The target is tRNA (guanine-N(1)-)-methyltransferase.

Target sequence: MPKIRFDVLTIFPSLFDCFLNESIINKAIKKGILKIDIHDVRNYITDKHKVVDDRPYGGGIGMVLKIDPFYNCLKSICRFKVLEKAKTTKKIEVLSKNTKIVLLGPRGKKFNQKKAYEYSKLNRLIMVAGRYEGIDERIKYLVDEEISIGDFVVMGGEVPAMMIIEAVSRLIPGVLGKPKLLDERITEDKGFIEYPQYTRPSIFEPKKGVKWEVPKVLLTGDHKKIAEWRQKKGKVVK

Starting minibinder: SKEEDEELMDIIREVFQIFMSNYPNDKKQLRKLLSNFQELLSDVKEEGGAEEVIELLESVIAKLKEEIQ

The two are predicted to dock like this:
């Protein structure tokens, strides 16, 4: 059993091909640490005369993705029951433990390092990626929350899904290879410590007479001073 | 519920037919569907799910394995 499972519902599954072959992600999949499934929503249109999208009610330019194929896809991959009365917008109850279904969209709560840590504790994260003018709003009855990757609009949810998979996956023990070193950089508030990094050479000369030097403290071998420098120059990503 | 189980079975049959019609010789696509149905079968069994759903999933899984061979 993988430590975490990801599912992405998309009409452009091939966008993930190179992402899934990336060395770190690919090795984690082959080790059985991660399972990542990309579901082509077009394969879940059960009426052969229907298309994946249609014109929006109320008018407007562009197309909106239909609810039917997303519902059918979710039903075919995840056990849930439809609630007759719900206290929240979500109108289904997922029967699998530690499973979240999220919609990727610009109106969502912003993704951050704390959210990445929370998702890293799930058994399964199902991500719904929209395109065009979005997905029929009833999709919100099927999801736990909507997640935005920032205060900007992108063409679809596929790139946001890849960003979330990377941010979550690197927190899973075994993905980066040295889990104890990863734990040292996670703060009590579930942020992540980043500090400036340098490597060889200690002096880089982009042209004659111009030298770009590594801070001398990093060359000393004085680990107490190095730690102090890193604390001063570092930043906690929250 | 019995109605939710019948809906699920209808979706499974229709999706299986779509894949067999669109991808009869595409082993990569058929392996994706096989993996999805195997995971769904595992979930249904863990819940103590309806025997009709289990039987249908086992049947379509067997057919997919034959086509992938």

Every structure and outcome here is computed rather than measured, with each effect judged by comparing predicted interfaces.

We begin with aspartate in place of the binder's Ile11, arginine in place of Gln29 and asparagine in place of Glu39. Predicted affinity is far higher. Ile11 rested against the target's Asn72 and Lys75; aspartate forms a salt bridge with that lysine. Arg29 turns a glancing contact with target Asn43 into a hydrogen bond, while Asn39 gives up a salt bridge to target Arg5. The pose also shifts, and no single mutation can take the credit. This becomes our working design.

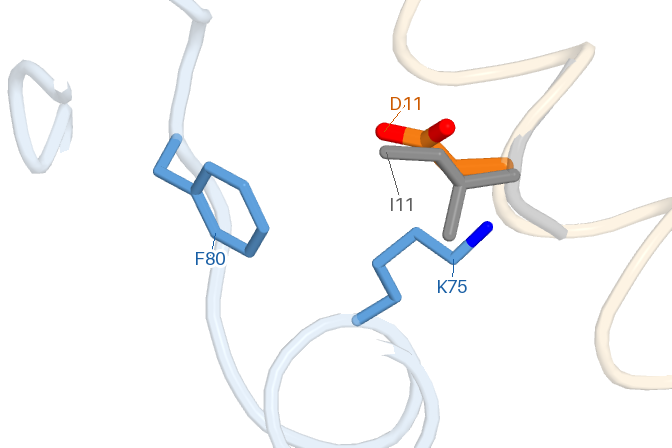
Aspartate in place of Ile11 near target Lys75 and Phe80, with the old binder laid onto the new pose (old side chain gray, new orange, target blue). The close-ups each come from a single predicted structure, whose polar contacts are dashed; a bond that most other predictions lack is treated as absent in the text.

Round two puts glutamine in place of Glu67, and predicted affinity hardly moves. Neither side chain at this third-helix position keeps contact with the target, and Glu67 stays.

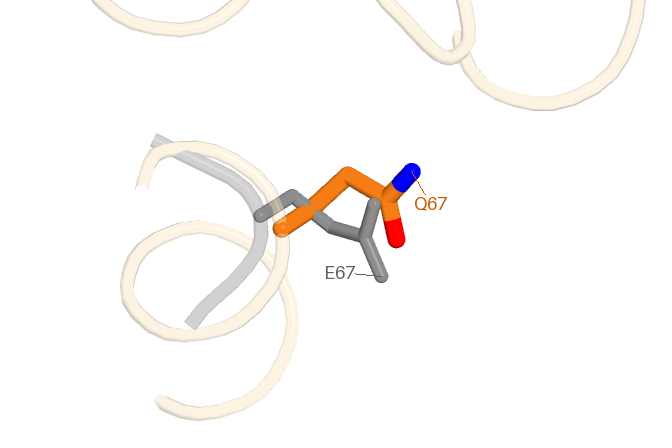
Glutamine in place of Glu67, with no target residue near enough to draw.

Next come arginine in place of Phe19, tyrosine in place of Asn22 and glutamate in place of Lys32. Predicted affinity is far lower. Phe19 lay against target Asn43 and Tyr44, and Asn22 hydrogen-bonded to the backbone of target Ile45. Disturbing that first-helix patch may be the cost, but the variant has no reliable pose to inspect.

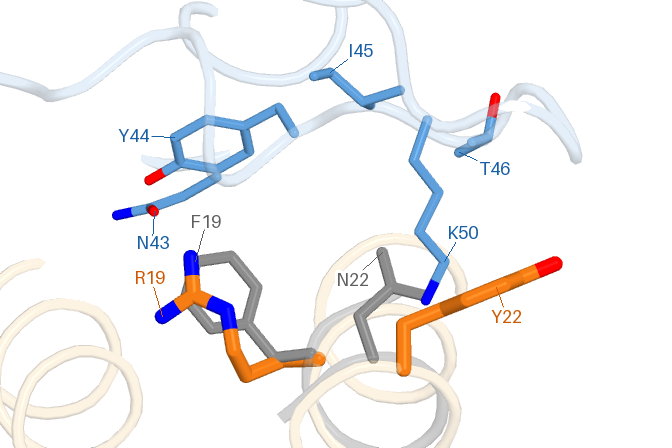
Tyrosine in place of Asn22 and arginine in place of Phe19, laid onto the earlier pose near target Asn43, Tyr44 and Ile45.

With histidine in place of Phe16, glutamine in place of Lys32 and glutamate in place of Gln38, predicted affinity is about the same. Lys32 only grazed the target, whereas Gln32 hydrogen-bonds to its Asn43. The other two positions make no lasting contact, and we keep none of the three mutations.

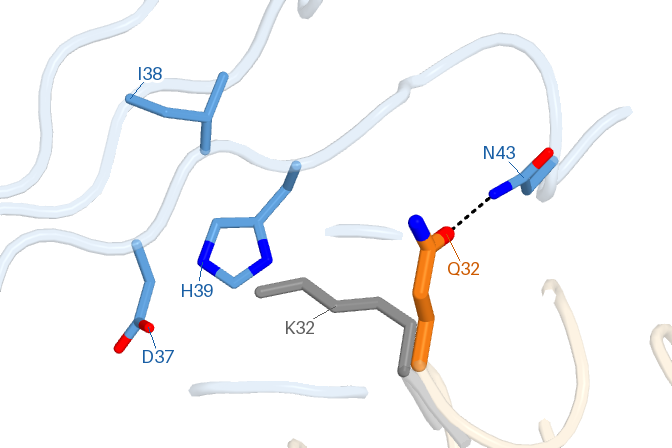
Glutamine in place of Lys32, near target Asp37, His39 and Asn43.

Round five tries histidine in place of both Glu4 and Asn39, giving lower predicted affinity. His4 still lies against target Lys81 but lacks glutamate's salt bridge, and the binder's Asp43 loses its bridge to target Arg124. Closer packing between position 39 and target Lys35 apparently cannot compensate.

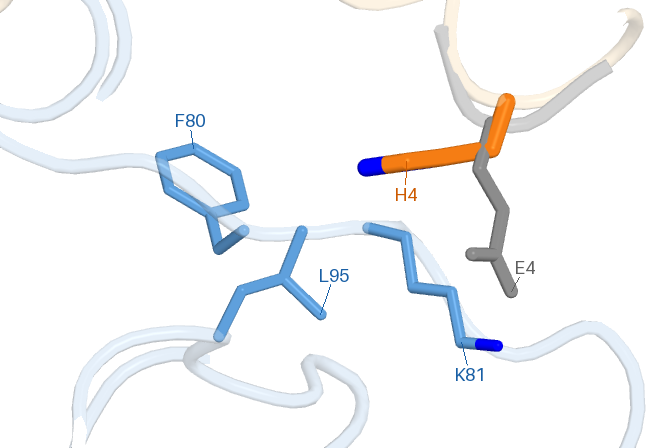
Histidine in place of Glu4, near target Phe80, Lys81 and Leu95.

Now take lysine in place of Glu47, on its own. Predicted affinity comes out far lower. This second-helix glutamate paired with target Arg79 and hydrogen-bonded to target Ser96. Lysine instead sets a positive charge beside that arginine, so repulsion is a likely cause. The bridge from binder Asp43 to target Arg124 also disappears.

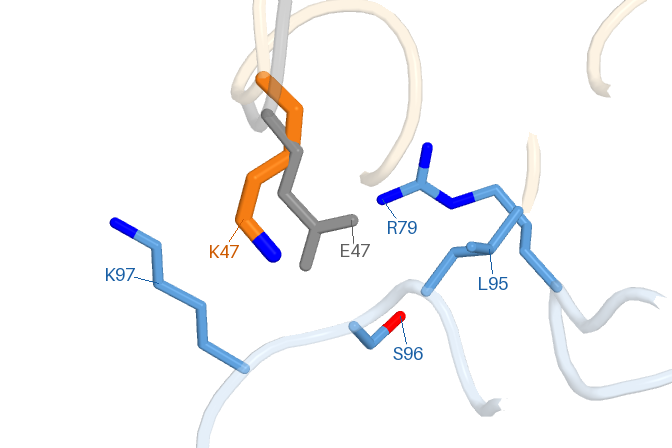
Lysine in place of Glu47, near target Arg79 and Ser96.

Round seven brings lysine in place of Arg29 and glutamine in place of Lys32. Predicted affinity is higher. Lys29 stays against target Asn43 without arginine's hydrogen bond, and Gln32, like the lysine before it, only brushes the target. The gain may arise elsewhere: binder Asn22 now hydrogen-bonds to the backbone of target Lys48, and binder Asn36 settles against target Ser76. Both mutations enter the working design.

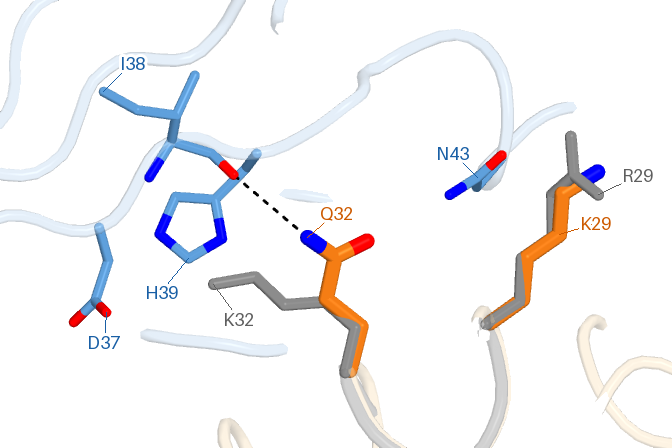
Glutamine in place of Lys32 and lysine in place of Arg29, near target Ile38 and Asn43.

Lysine in place of Glu4, together with phenylalanine in place of Leu40, lowers predicted affinity. Lys4 cannot form glutamate's salt bridge with target Lys81. Leu40 sat against target Ser76, Ile77 and Cys78, and the larger ring trades Ile77 for Arg79. Either the charge reversal or the altered fit could be responsible.

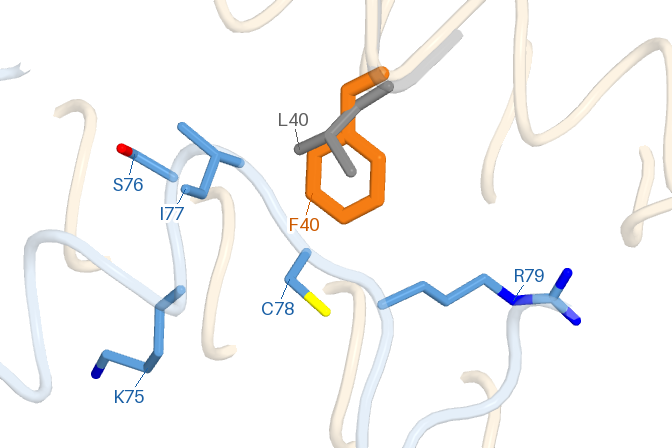
Phenylalanine in place of Leu40, near target Ser76, Ile77, Cys78 and Arg79.

In round nine we have glutamine in place of Glu7, asparagine in place of Phe19 and glutamate in place of Asn22. The result is far lower predicted affinity, with no dependable pose. Glu7 and Asn22 both hydrogen-bonded to the target's backbone, and Phe19 covered its Tyr44. A small polar side chain is probably a poor substitute for that ring, though the three effects cannot be separated.

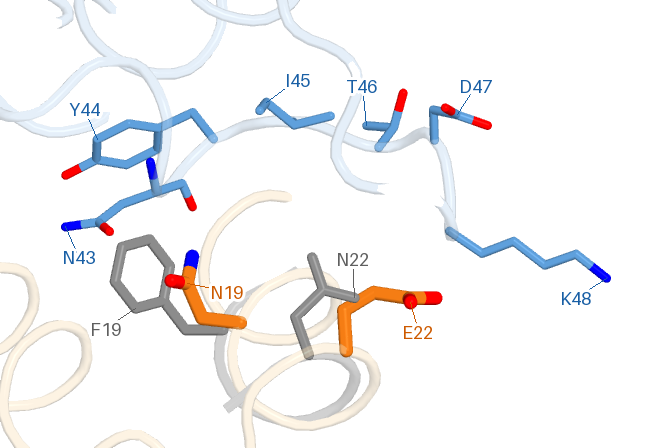
Glutamate in place of Asn22 and asparagine in place of Phe19, near target Asn43, Tyr44, Ile45 and Lys48.

Then come aspartate in place of Glu4, methionine in place of Asn22 and aspartate in place of Asn36. Again predicted affinity is far lower, and the binder cannot be placed with confidence. Asn36 hydrogen-bonded to target Tyr44 and Ser76, and Asn22 to the backbone of target Ile45 and Lys48. Neither replacement side chain normally donates a hydrogen bond, which may be part of the problem.

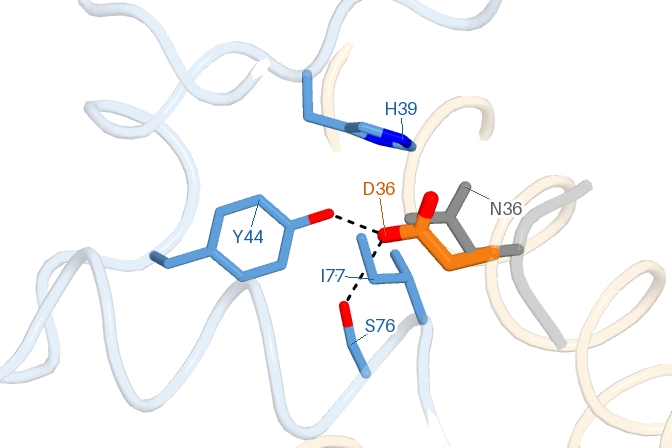
Aspartate in place of Asn36, near target Tyr44, Ser76 and Ile77.

Round eleven puts lysine back in place of Gln32, leaving predicted affinity essentially unchanged. A faint contact with target Ile38 gives way to a salt bridge with target Asp37, while packing elsewhere is both gained and lost. An added charge pair, then, need not improve the whole interface. Gln32 stays.

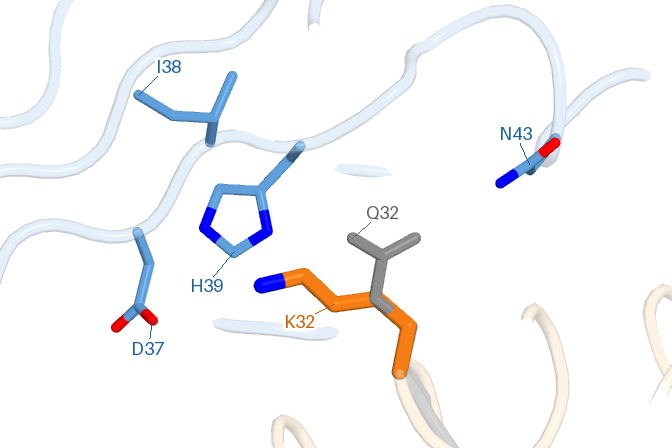
Lysine in place of Gln32, near target Asp37 and Ile38.

With serine in place of Glu7, asparagine in place of Val15 and histidine in place of Phe37, predicted affinity is far lower. The short serine loses glutamate's contacts with target Lys81 and Val82. Asn15 gains a hydrogen bond to the backbone of target Asn72 but gives up valine's packing against target Tyr44, and His37 loses a marginal contact. The new bond seems insufficient to offset these losses.

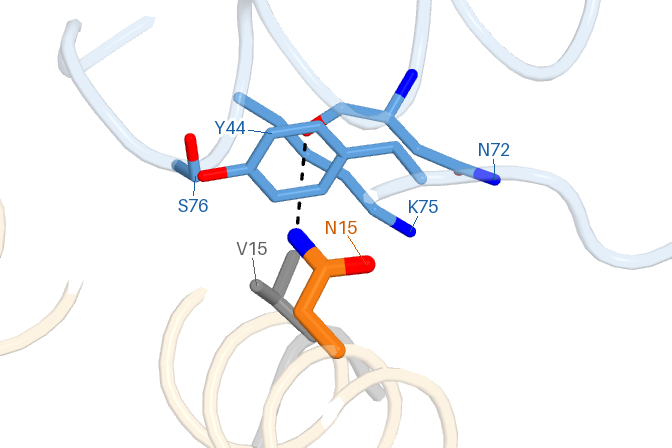
Asparagine in place of Val15, near target Tyr44, Asn72 and Lys75.

Round thirteen pairs phenylalanine in place of Asp11 with tyrosine in place of Phe19. Predicted affinity is much lower, and no trustworthy pose emerges. Phenylalanine cannot keep the salt bridge to target Lys75, and tyrosine's hydroxyl may fit poorly beside target Asn43 and Tyr44.

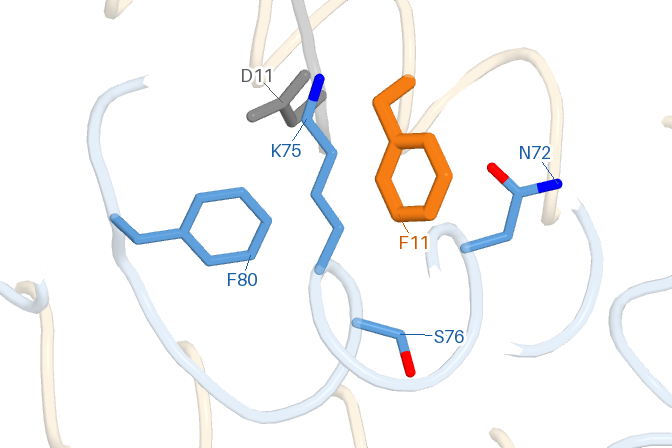
Phenylalanine in place of Asp11, near target Asn72, Lys75 and Phe80.

Next is phenylalanine in place of Leu8, and predicted affinity is higher. Both side chains reach from the first helix to target Arg79, but a flat ring may offer the arginine a broader surface. Elsewhere, binder Glu4 and Glu46 gain packing against target Leu95 and Met1, respectively, while binder Val44 leaves Arg79 and Glu47 leaves target Ser96. We carry Phe8 forward.

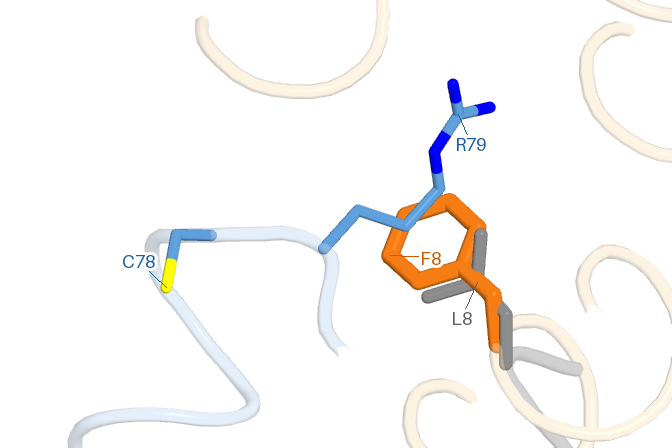
Phenylalanine in place of Leu8, near target Cys78 and Arg79.

Round fifteen introduces tryptophan in place of Glu14, glutamate in place of Tyr23 and aspartate in place of Glu46. Together they give far lower predicted affinity. Position 14 loses its salt bridge to target Lys75, loop position 23 loses its packing and hydrogen bond with target Asn43, and the shorter Asp46 scarcely reaches target Met1. Any of these could contribute.

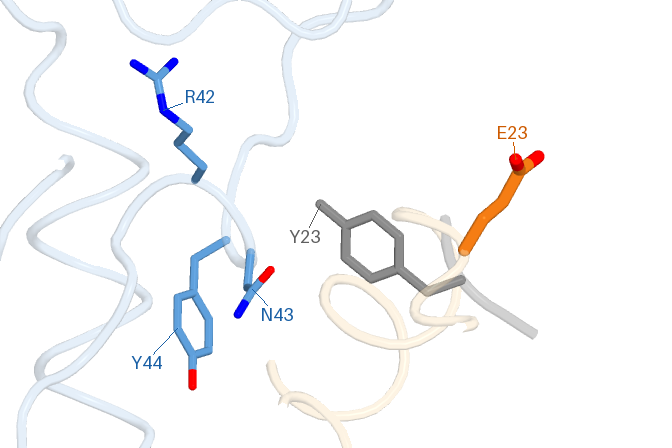
Glutamate in place of Tyr23, near target Arg42, Asn43 and Tyr44.

With histidine in place of Ile18, predicted affinity is lower. Isoleucine leaned on target Asn72, whereas histidine hydrogen-bonds to the backbone of target Asn43. At the other end of the first helix, Glu7 lets go of target Lys81 and Val82, suggesting that the helix is seated less well.

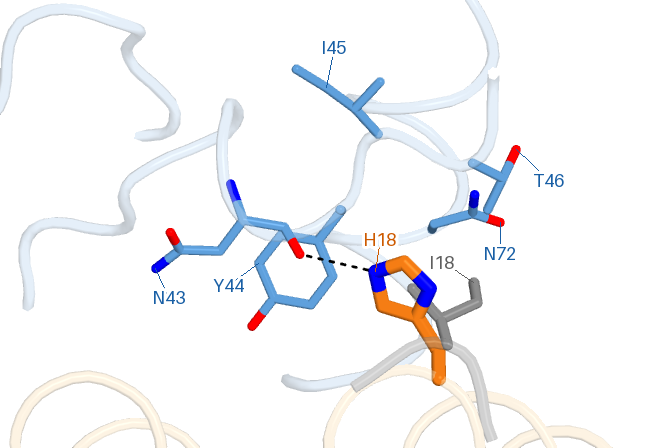
Histidine in place of Ile18, near target Asn43, Tyr44 and Asn72.

The best of the series is therefore the working design from round fourteen. It differs from the start by Phe8, Asp11, Lys29, Gln32 and Asn39, and its predicted affinity is far higher, with a confidently modelled interface.

Final sequence: SKEEDEEFMDDIREVFQIFMSNYPNDKKKLRQLLSNFQNLLSDVKEEGGAEEVIELLESVIAKLKEEIQ

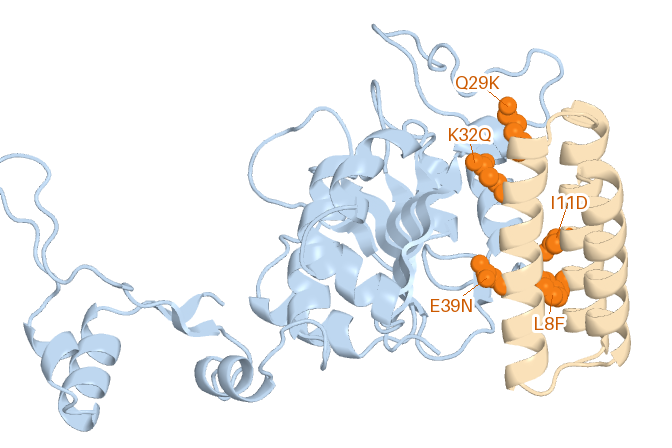
The final complex, with the target pale blue, the binder pale orange and side chains that differ from the start as orange spheres.

So what does this target want? The predictions favor acidic side chains facing its positive charges: Glu4 and Glu7 by target Lys81, and Asp11 and Glu14 by target Lys75. Near target Arg79, single mutations show a preference for phenylalanine over leucine at binder position 8, and for glutamate over lysine at 47.

They also favor hydrophobic side chains at binder positions 15, 18, 19 and 40, against the target surface around Tyr44, Asn72 and Ile77, with hydrogen bonds from the binder's Asn22, Tyr23 and Asn36. Apart from Ile18, that evidence comes from combined mutations, so individual contributions are uncertain. Binder position 32 accepts lysine or glutamine. The things to avoid, on these predictions, are positive charge beside target Arg79 or Lys81, bulky rings replacing the acids near target Lys75, and polar replacements in the hydrophobic patch, even when they add a hydrogen bond.